# Fitting a minibinder to the loops of a flavodoxin-like protein

The binder covered a patch made mostly of loops on a flavodoxin-like domain-containing protein from Halanaerobiales. There, phenylalanines and an isoleucine lay among positively charged lysines and arginines, facing the three helices of the 74-residue minibinder.

Target sequence: MQKILIIHSEEGNIEEIARGIAEGARKNGHQVDILSTRDRGRVVSFFPYDLILVGSPTRGIFKGKIGKDLPPYLRECKRTAGKTAMAFVTPRFFATTTALKKVMAELEKLGCFVKNFASLKNRGEAVRFGEKL

Starting binder: FSLSEEERAELKELVKAEWRLQAAEDGNPNEELSEAEYDGLVDAFVAKSVEELGILSFEGMADILRASIVEMAQ

This is the structural model for those sequences.
Amino acid sequence: MQKILIIHSEEGNIEEIARGIAEGARKNGHQVDILSTRDRGRVVSFFPYDLILVGSPTRGIFKGKIGKDLPPYLRECKRTAGKTAMAFVTPRFFATTTALKKVMAELEKLGCFVKNFASLKNRGEAVRFGEKL
Amino acid sequence: FSLSEEERAELKELVKAEWRLQAAEDGNPNEELSEAEYDGLVDAFVAKSVEELGILSFEGMADILRASIVEMAQ
């Protein structure tokens, strides 16, 4: 059993993906908390968690963008250095890899060890991914 | 499937607009591609639209680019 935190941007369909990951992980006996970047004003600490997942929709067609609210939200999180993390995005045209790299870079700025990453098209893929955590 | 010269020129202008918005957000507002590089992006985008989405019209392709431009400009 691990304690897992999933943080997702407030944009796009990424919330459904985050809930799918949580569903799969809970079936595998993990404790999962989900936070949206919409929930401002609370102090978020990574300290209690064994694994941090951070997700954003992929925006753009060629170079790729992530949710605008995600980087400032992550910068307010505490006790982030040394935590194991994973990045996830939804796929889009030619932009998926760049968006994924941007999420990973944000986690690296926090001192996280980025263990893995995923591109998850829909809730079904997200549930299957969560089951393997 | 093929685009008229006018349709391709319009699509190319939309590709340029979308690229420039992405570059500006990345902090590189003066980043610019050659005309040949933009032609390559148009060709790749057209191929992807046909292959993955089954879109066989200028208007369908232009709508995708316009929606992305609107989204990024907000």
């Amino acid at each position: 059993m691990q304690k897992i935190l999933i943080i997702h941007s407030e944009e796009g369909n990424i919330e459904e993906i985050a809930r799918g990951i949580a569903e799969g992980a809970r079936k595998n006996g993990h404790q999962v908390d989900i936070l949206s970047t919409r929930d401002r004003g609370r102090v978020v600490s990574f300290f209690p968690y064994d694994l941090i997942l951070v997700g954003s929709p992929t925006r753009g067609i060629f170079k790729g963008k992530i949710g605008k609210d995600l980087p400032p939200y992550l910068r307010e999180c505490k006790r982030t250095a040394g935590k194991t993390a994973m990045a996830f995005v939804t796929p889009r045209f030619f932009a998926t890899t760049t968006a994924l790299k941007k999420v990973m870079a944000e986690l690296e700025k926090l001192g996280c060890f980025v263990k893995n990453f995923a591109s998850l098209k829909n809730r079904g893929e997200a549930v299957r991914f969560g089951e393997k955590l | 499937f093929s685009l008229s010269e006018e349709e391709r020129a319009e699509l190319k202008e939309l590709v340029k607009a979308e690229w420039r918005l992405q570059a500006a957000e990345d902090g590189n507002p003066n980043e610019e591609l050659s005309e040949a590089e933009y032609d390559g992006l148009v060709d790749a985008f057209v191929a992807k639209s046909v292959e993955e989405l089954g879109i066989l019209s200028f208007e369908g392709m232009a709508d995708i680019l316009r929606a992305s431009i609107v989204e990024m400009a907000q």

Every structure and binding verdict here came from computation, not measurement. All changes were made to the binder, and each design was compared with the running best, initially the starting sequence.

## Design 1

In p.Phe45Trp/p.Lys48Arg/p.Leu65Phe, helix 2 residues Phe45 and Lys48 had lain against target Ile61, Phe62 and Phe93, and target Phe93 and Phe94, respectively. Leu65, in helix 3, had touched target Ile61.

The predicted effect was neutral, and the start remained the running best. Trp45 lost target Phe62, Phe65 picked it up, and Arg48 hydrogen-bonded to the target Phe93 backbone. Gains and losses may have cancelled.

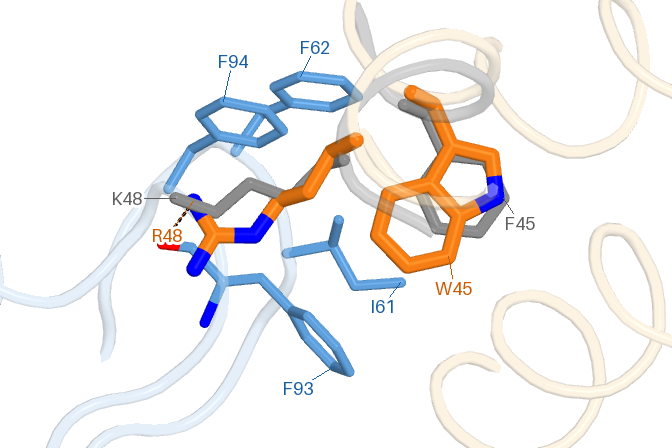
Close-up of p.Phe45Trp/p.Lys48Arg beside target Ile61, Phe62, Phe93 and Phe94, with old side chains gray, new ones orange and target residues blue. These views use one predicted model apiece and draw its polar contacts as dashes; the text counts only contacts that most of the models share.

## Design 2

The changes p.Glu25Asp/p.Glu71Asp shortened two acids: Glu25 (helix 1), paired with target Lys65, and Glu71 (helix 3), paired with target Arg59.

This was a better predicted binder and became the running best. Both salt bridges survived, Asp71 added a backbone hydrogen bond to target Arg59, and binder Met72 reached target Gly60. Other contacts disappeared, however, leaving the cause uncertain.

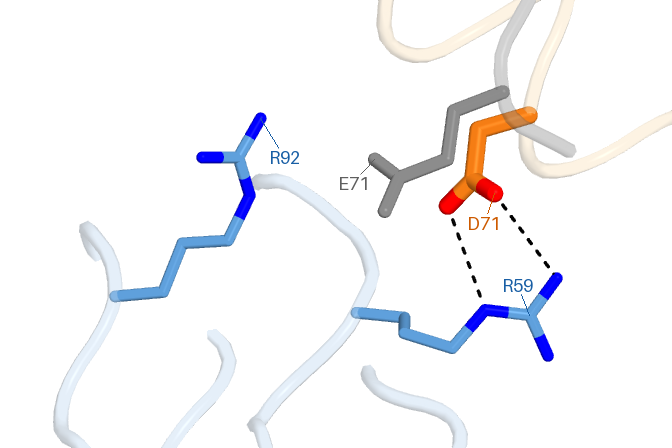
Close-up of p.Glu71Asp with target Arg59 and Arg92.

## Design 3

Next came p.Gln22Glu/p.Leu53Asn/p.Asp71Glu. Gln22, in helix 1, had touched target Lys63 and hydrogen-bonded to the target Gly64 backbone. Leu53, in helix 2, had rested on target Phe93, while Asp71 had held target Arg59.

The predicted effect was positive, and all three changes were carried forward. Glu22 hydrogen-bonded to the backbone of target Ile61, Phe62 and Lys63. A carboxylate can accept bonds from several backbone NH groups, a plausible but unisolated source of the gain. Asn53 only grazed target Phe93, and Glu71 kept its salt bridge while approaching the like-charged target Glu11.

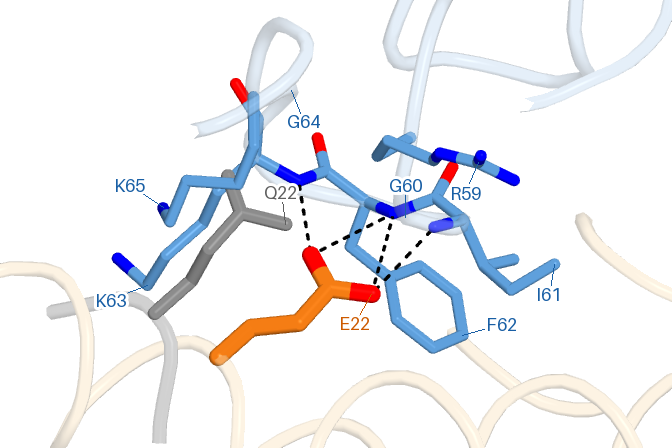
Close-up of p.Gln22Glu with the target loop from Arg59 to Lys65.

## Design 4

Two helix 1 side chains grew in p.Val15Ile/p.Asp25Glu. Val15 had contacted target Phe62, and Asp25 target Lys65.

A better predicted binder resulted, becoming the running best. Ile15 stayed on target Phe62, Glu25 formed a salt bridge with target Arg59, and binder Glu22 gained a backbone hydrogen bond to target Lys65. Extra nonpolar surface, the acid's longer reach, or both could have helped.

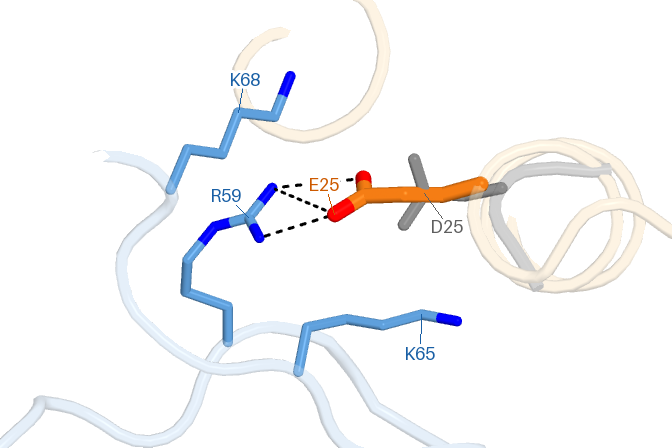
Close-up of p.Asp25Glu with target Arg59, Lys65 and Lys68.

## Design 5

Before p.Ile15Thr/p.Asn53Phe, Ile15 had leaned on target Phe62, and Asn53 had scarcely met target Phe93.

The predicted effect was negative, so design 4 stood. Thr15 kept its partner and Phe53 settled against target Phe93. The contacts did not explain the decline, although a smaller, more polar threonine may have suited the aromatic ring less well.

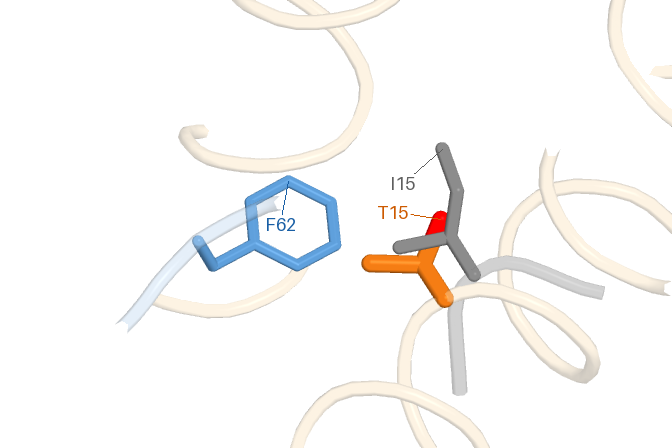
Close-up of p.Ile15Thr with target Phe62.

## Design 6

The set p.Ile15Lys/p.Phe45Leu/p.Glu71Asp altered the residues facing target Phe62 (Ile15), target Ile61 and Phe93 (Phe45), and target Arg59 (Glu71).

It was a far poorer predicted binder and was dropped. Lys15 still touched target Phe62, but binder Glu18 and Glu22 no longer did, and Leu45 lost target Ile61. Asp71 kept its salt bridge and had appeared in an earlier improvement, so the added positive charge and thinner packing were likelier causes.

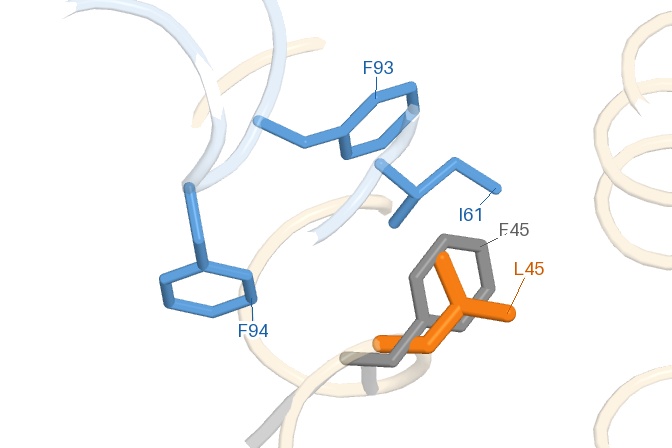
Close-up of p.Phe45Leu with target Ile61, Phe93 and Phe94.

## Design 7

With p.Asp26Tyr/p.Ser49Trp, aromatic rings replaced Asp26 (helix 1), which had bridged target Lys65 and Lys102, and Ser49 (helix 2), which had brushed target Phe93.

The predicted effect was strongly negative. Tyr26 lay against target Lys63 and Lys102 and bonded to the target Gly64 backbone, while Trp49 met target Phe93. These contacts apparently could not replace the salt bridges lost at position 26 and between binder Glu25 and target Arg59.

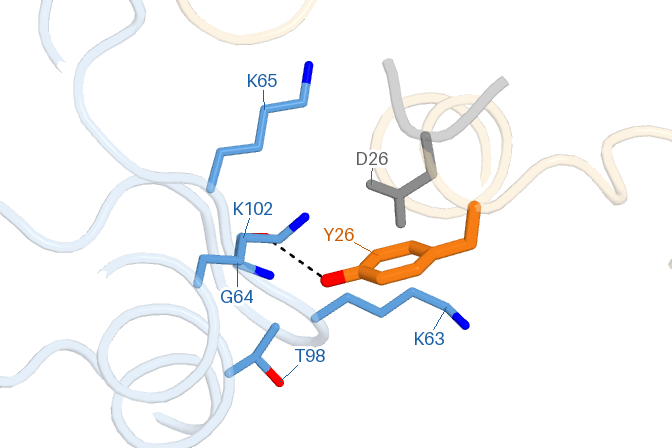
Close-up of p.Asp26Tyr with target Lys63, Gly64, Lys65 and Lys102.

## Design 8

In p.Trp19Tyr/p.Asn53Gln, the outgoing Trp19 of helix 1 had covered target Phe62 and Lys63, while Asn53 had sat at the fringe of target Phe93.

Predicted binding was essentially unchanged, and design 4 remained the running best. Tyr19 retained both partners, suggesting that a smaller aromatic ring sufficed. Gln53 made fuller contact with target Phe93 without evident benefit.

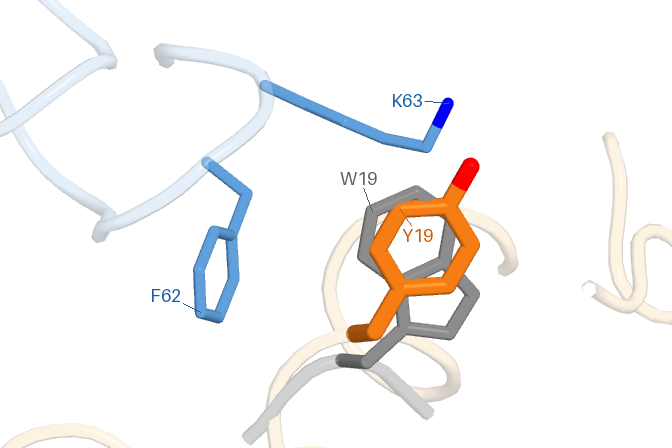
Close-up of p.Trp19Tyr with target Phe62 and Lys63.

## Design 9

The pair p.Glu31Asp/p.Ser68Ala involved loop residue Glu31, salt-bridged to target Lys63, and Ser68 of helix 3, which had touched target Ile61.

The predicted effect was negligible, and neither change was kept. Both contacts persisted, so the longer acid and the serine hydroxyl seemed dispensable. Binder Glu71 exchanged its closeness to target Glu11 for a salt bridge with target Arg92, with no net gain.

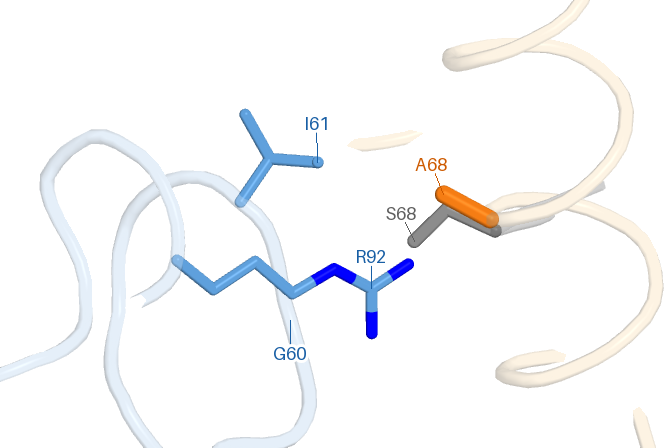
Close-up of p.Ser68Ala with target Gly60, Ile61 and Arg92.

## Design 10

Then came p.Glu22Gln/p.Ala23Leu/p.Gln74Arg. Glu22 had bonded along the backbone of target residues 61 to 63, neighboring Ala23 had touched target Lys63, and terminal Gln74 had made a backbone hydrogen bond to target Lys68.

The outcome was a much poorer predicted binder. Gln22 lost the loop hydrogen bonds, Leu23 hardly reached target Lys63, and Arg74 brought positive charge near target Arg59. Mirroring design 3, this suggested that the carboxylate mattered, though the other changes could have contributed.

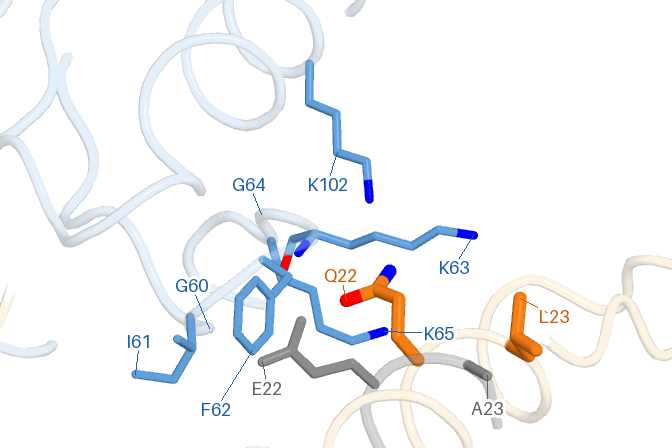
Close-up of p.Glu22Gln/p.Ala23Leu with the target loop from Gly60 to Lys65.

## Design 11

Ala44, in helix 2, had rested on target Phe94, and Leu65 had only skimmed target Ile61, when p.Ala44Gly/p.Leu65Pro replaced them.

The predicted effect was sharply negative. Gly44 nearly lost its partner. Pro65 touched target Ile61, but binder Ser68 and Met72 lost their target contacts. Glycine and proline both tend to destabilize helices, which may have loosened the binding face.

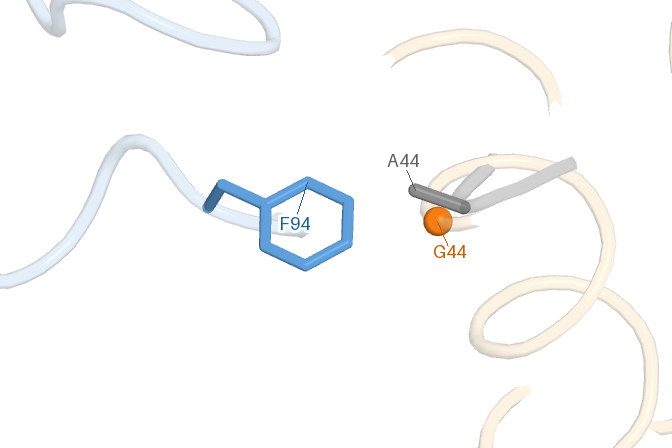
Close-up of p.Ala44Gly with target Phe94.

## Design 12

The changes p.Glu18Ser/p.Glu22Tyr/p.Leu41Ala converged on one target loop. Glu18 (helix 1) had touched its Ile61 and Phe62, Glu22 had bonded to its backbone, and Leu41 (helix 2) had met its Phe62.

This was a far poorer predicted binder, with no reliable placement on the target, so new contacts could not be assigned. Removing the backbone-binding carboxylate along with packing around target Phe62 probably left too little to anchor it.

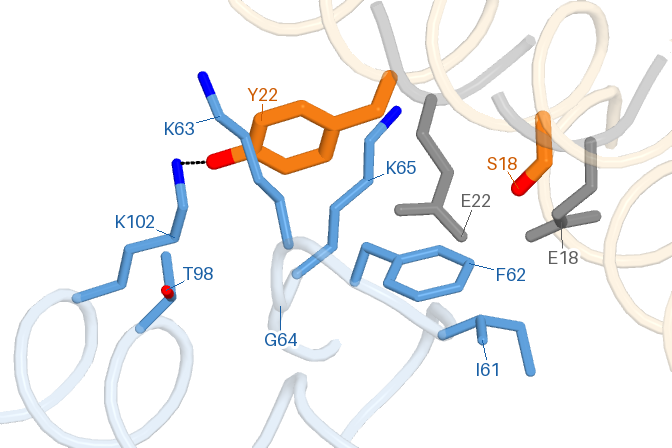
Close-up of p.Glu22Tyr/p.Glu18Ser with target Ile61 through Lys65.

## Design 13

In p.Asp26Asn/p.Glu31His/p.Ile64Ala, Asp26 had paired with target Lys65 and Lys102, Glu31 with target Lys63, and Ile64 of helix 3 had contacted target Phe93.

The predicted effect was large and negative. Asn26 merely touched target Lys63, His31 found no stable partner, and Ala64 stayed on target Phe93. Because even the similarly sized asparagine lost the lysine pairings, missing charge was a likely cause, though a smaller residue at 64 might also have hurt.

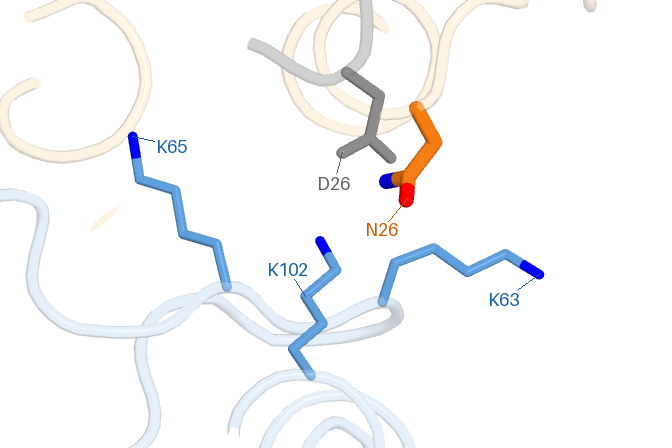
Close-up of p.Asp26Asn with target Lys63, Lys65 and Lys102.

## Design 14

The pair p.Phe45Leu/p.Lys48His replaced Phe45, which had spanned target Ile61 and Phe93, and Lys48, which had lain along target Phe93 and Phe94.

A poorer predicted binder emerged. His48 kept both partners, while Leu45 traded target Ile61 for target Phe94. Both leucine variants had lost that isoleucine, whereas tryptophan had kept it, suggesting that position 45 needed an aromatic ring's reach.

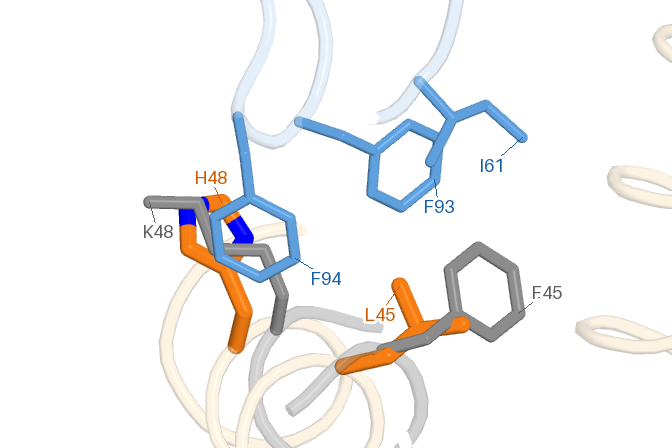
Close-up of p.Phe45Leu/p.Lys48His with target Ile61, Phe93 and Phe94.

## Design 15

Before p.Glu25Lys/p.Leu41Ile/p.Glu71Leu, both glutamates had formed salt bridges with target Arg59, and Leu41 had touched target Phe62.

The predicted effect was negative. Ile41 preserved its contact, but Lys25 only lay against target Lys65, and Leu71 hardly met target Arg59. Leaving that arginine without either acidic partner was the likeliest explanation.

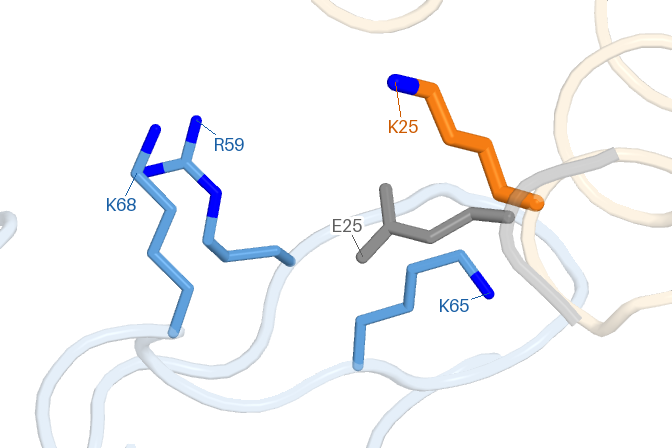
Close-up of p.Glu25Lys with target Arg59, Lys65 and Lys68.

## Design 16

In p.Leu41Phe/p.Glu71Lys, Leu41 had again faced target Phe62, while Glu71 had paired with target Arg59 near target Glu11.

This design was a poorer predicted binder. Phe41 stayed on target Phe62, but Lys71 made no lasting target contact. The arginine salt bridge seemed to be worth more than relief from the nearby like charge.

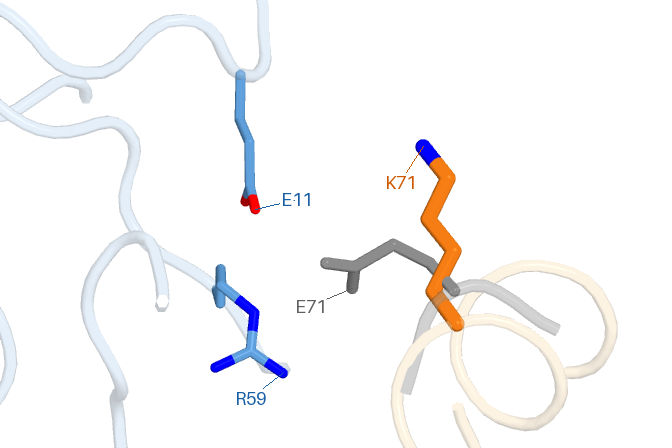
Close-up of p.Glu71Lys with target Glu11 and Arg59.

## Design 17

The changes p.Glu18Leu/p.Trp19Arg/p.Glu25Gln all fell in helix 1. Glu18 had touched target Ile61 and Phe62, Trp19 target Phe62 and Lys63, and Glu25 target Arg59 and Lys65.

The predicted effect was heavily negative. Leu18 kept its contacts, but Arg19 placed positive charge beside target Lys63. Gln25 hydrogen-bonded to target Lys65 and lost the arginine salt bridge, while binder Asp26 lost its bridge to that lysine. The shift toward positive charge probably suited this basic surface badly.

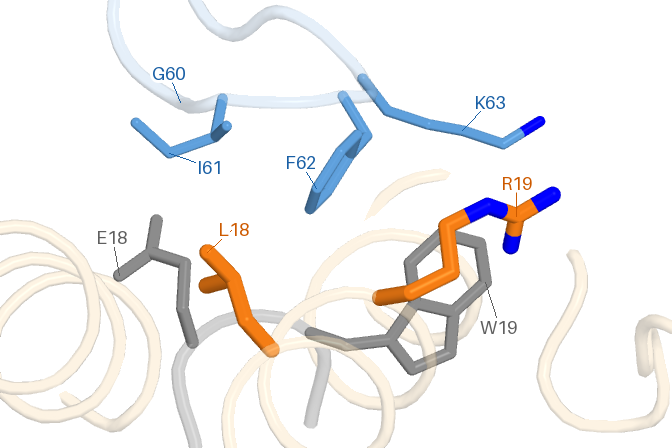
Close-up of p.Glu18Leu/p.Trp19Arg with target Gly60, Ile61, Phe62 and Lys63.

## What the predictions favored

Design 4 was the overall best, a far better predicted binder than the start, with a confidently modelled interface. Positions 25 and 71 had returned to glutamate, leaving the net changes p.Val15Ile/p.Gln22Glu/p.Leu53Asn.

Final binder: FSLSEEERAELKELIKAEWRLEAAEDGNPNEELSEAEYDGLVDAFVAKSVEENGILSFEGMADILRASIVEMAQ

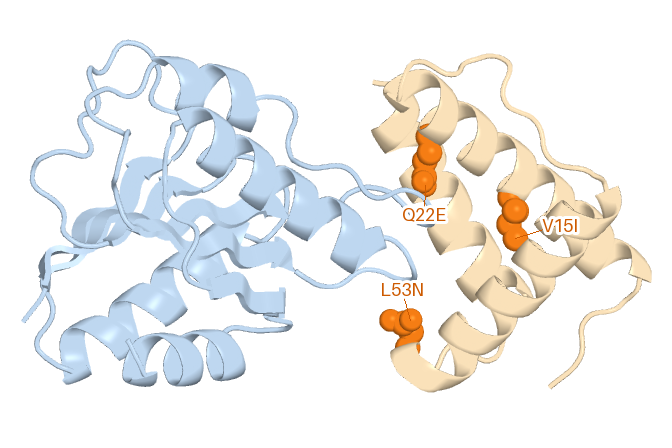
The final complex, with the target pale blue, the binder pale orange and side chains that differ from the start as orange spheres.

No change was tested alone, so the preferences at each position were inferences. The predictions favored glutamate at binder position 22, against the backbone of target residues 61 to 63. Around it they favored acids: at 25 and 71 for target Arg59, at 26 for target Lys65 and Lys102, and at 31 for target Lys63.

The target's nonpolar residues were best matched by isoleucine at 15, leucine at 41 and an aromatic ring at 19 for Phe62, an aromatic ring at 45 for Ile61 and Phe93, and alanine at 44 for Phe94. Fuller contact with target Phe93 from binder position 49 or 53 brought no evident gain.

The predictions argued against removing those acids, adding positive charge near target Arg59 or Lys63, shrinking the nonpolar side chains around target Ile61 and Phe62, and placing glycine or proline within the contacting helices.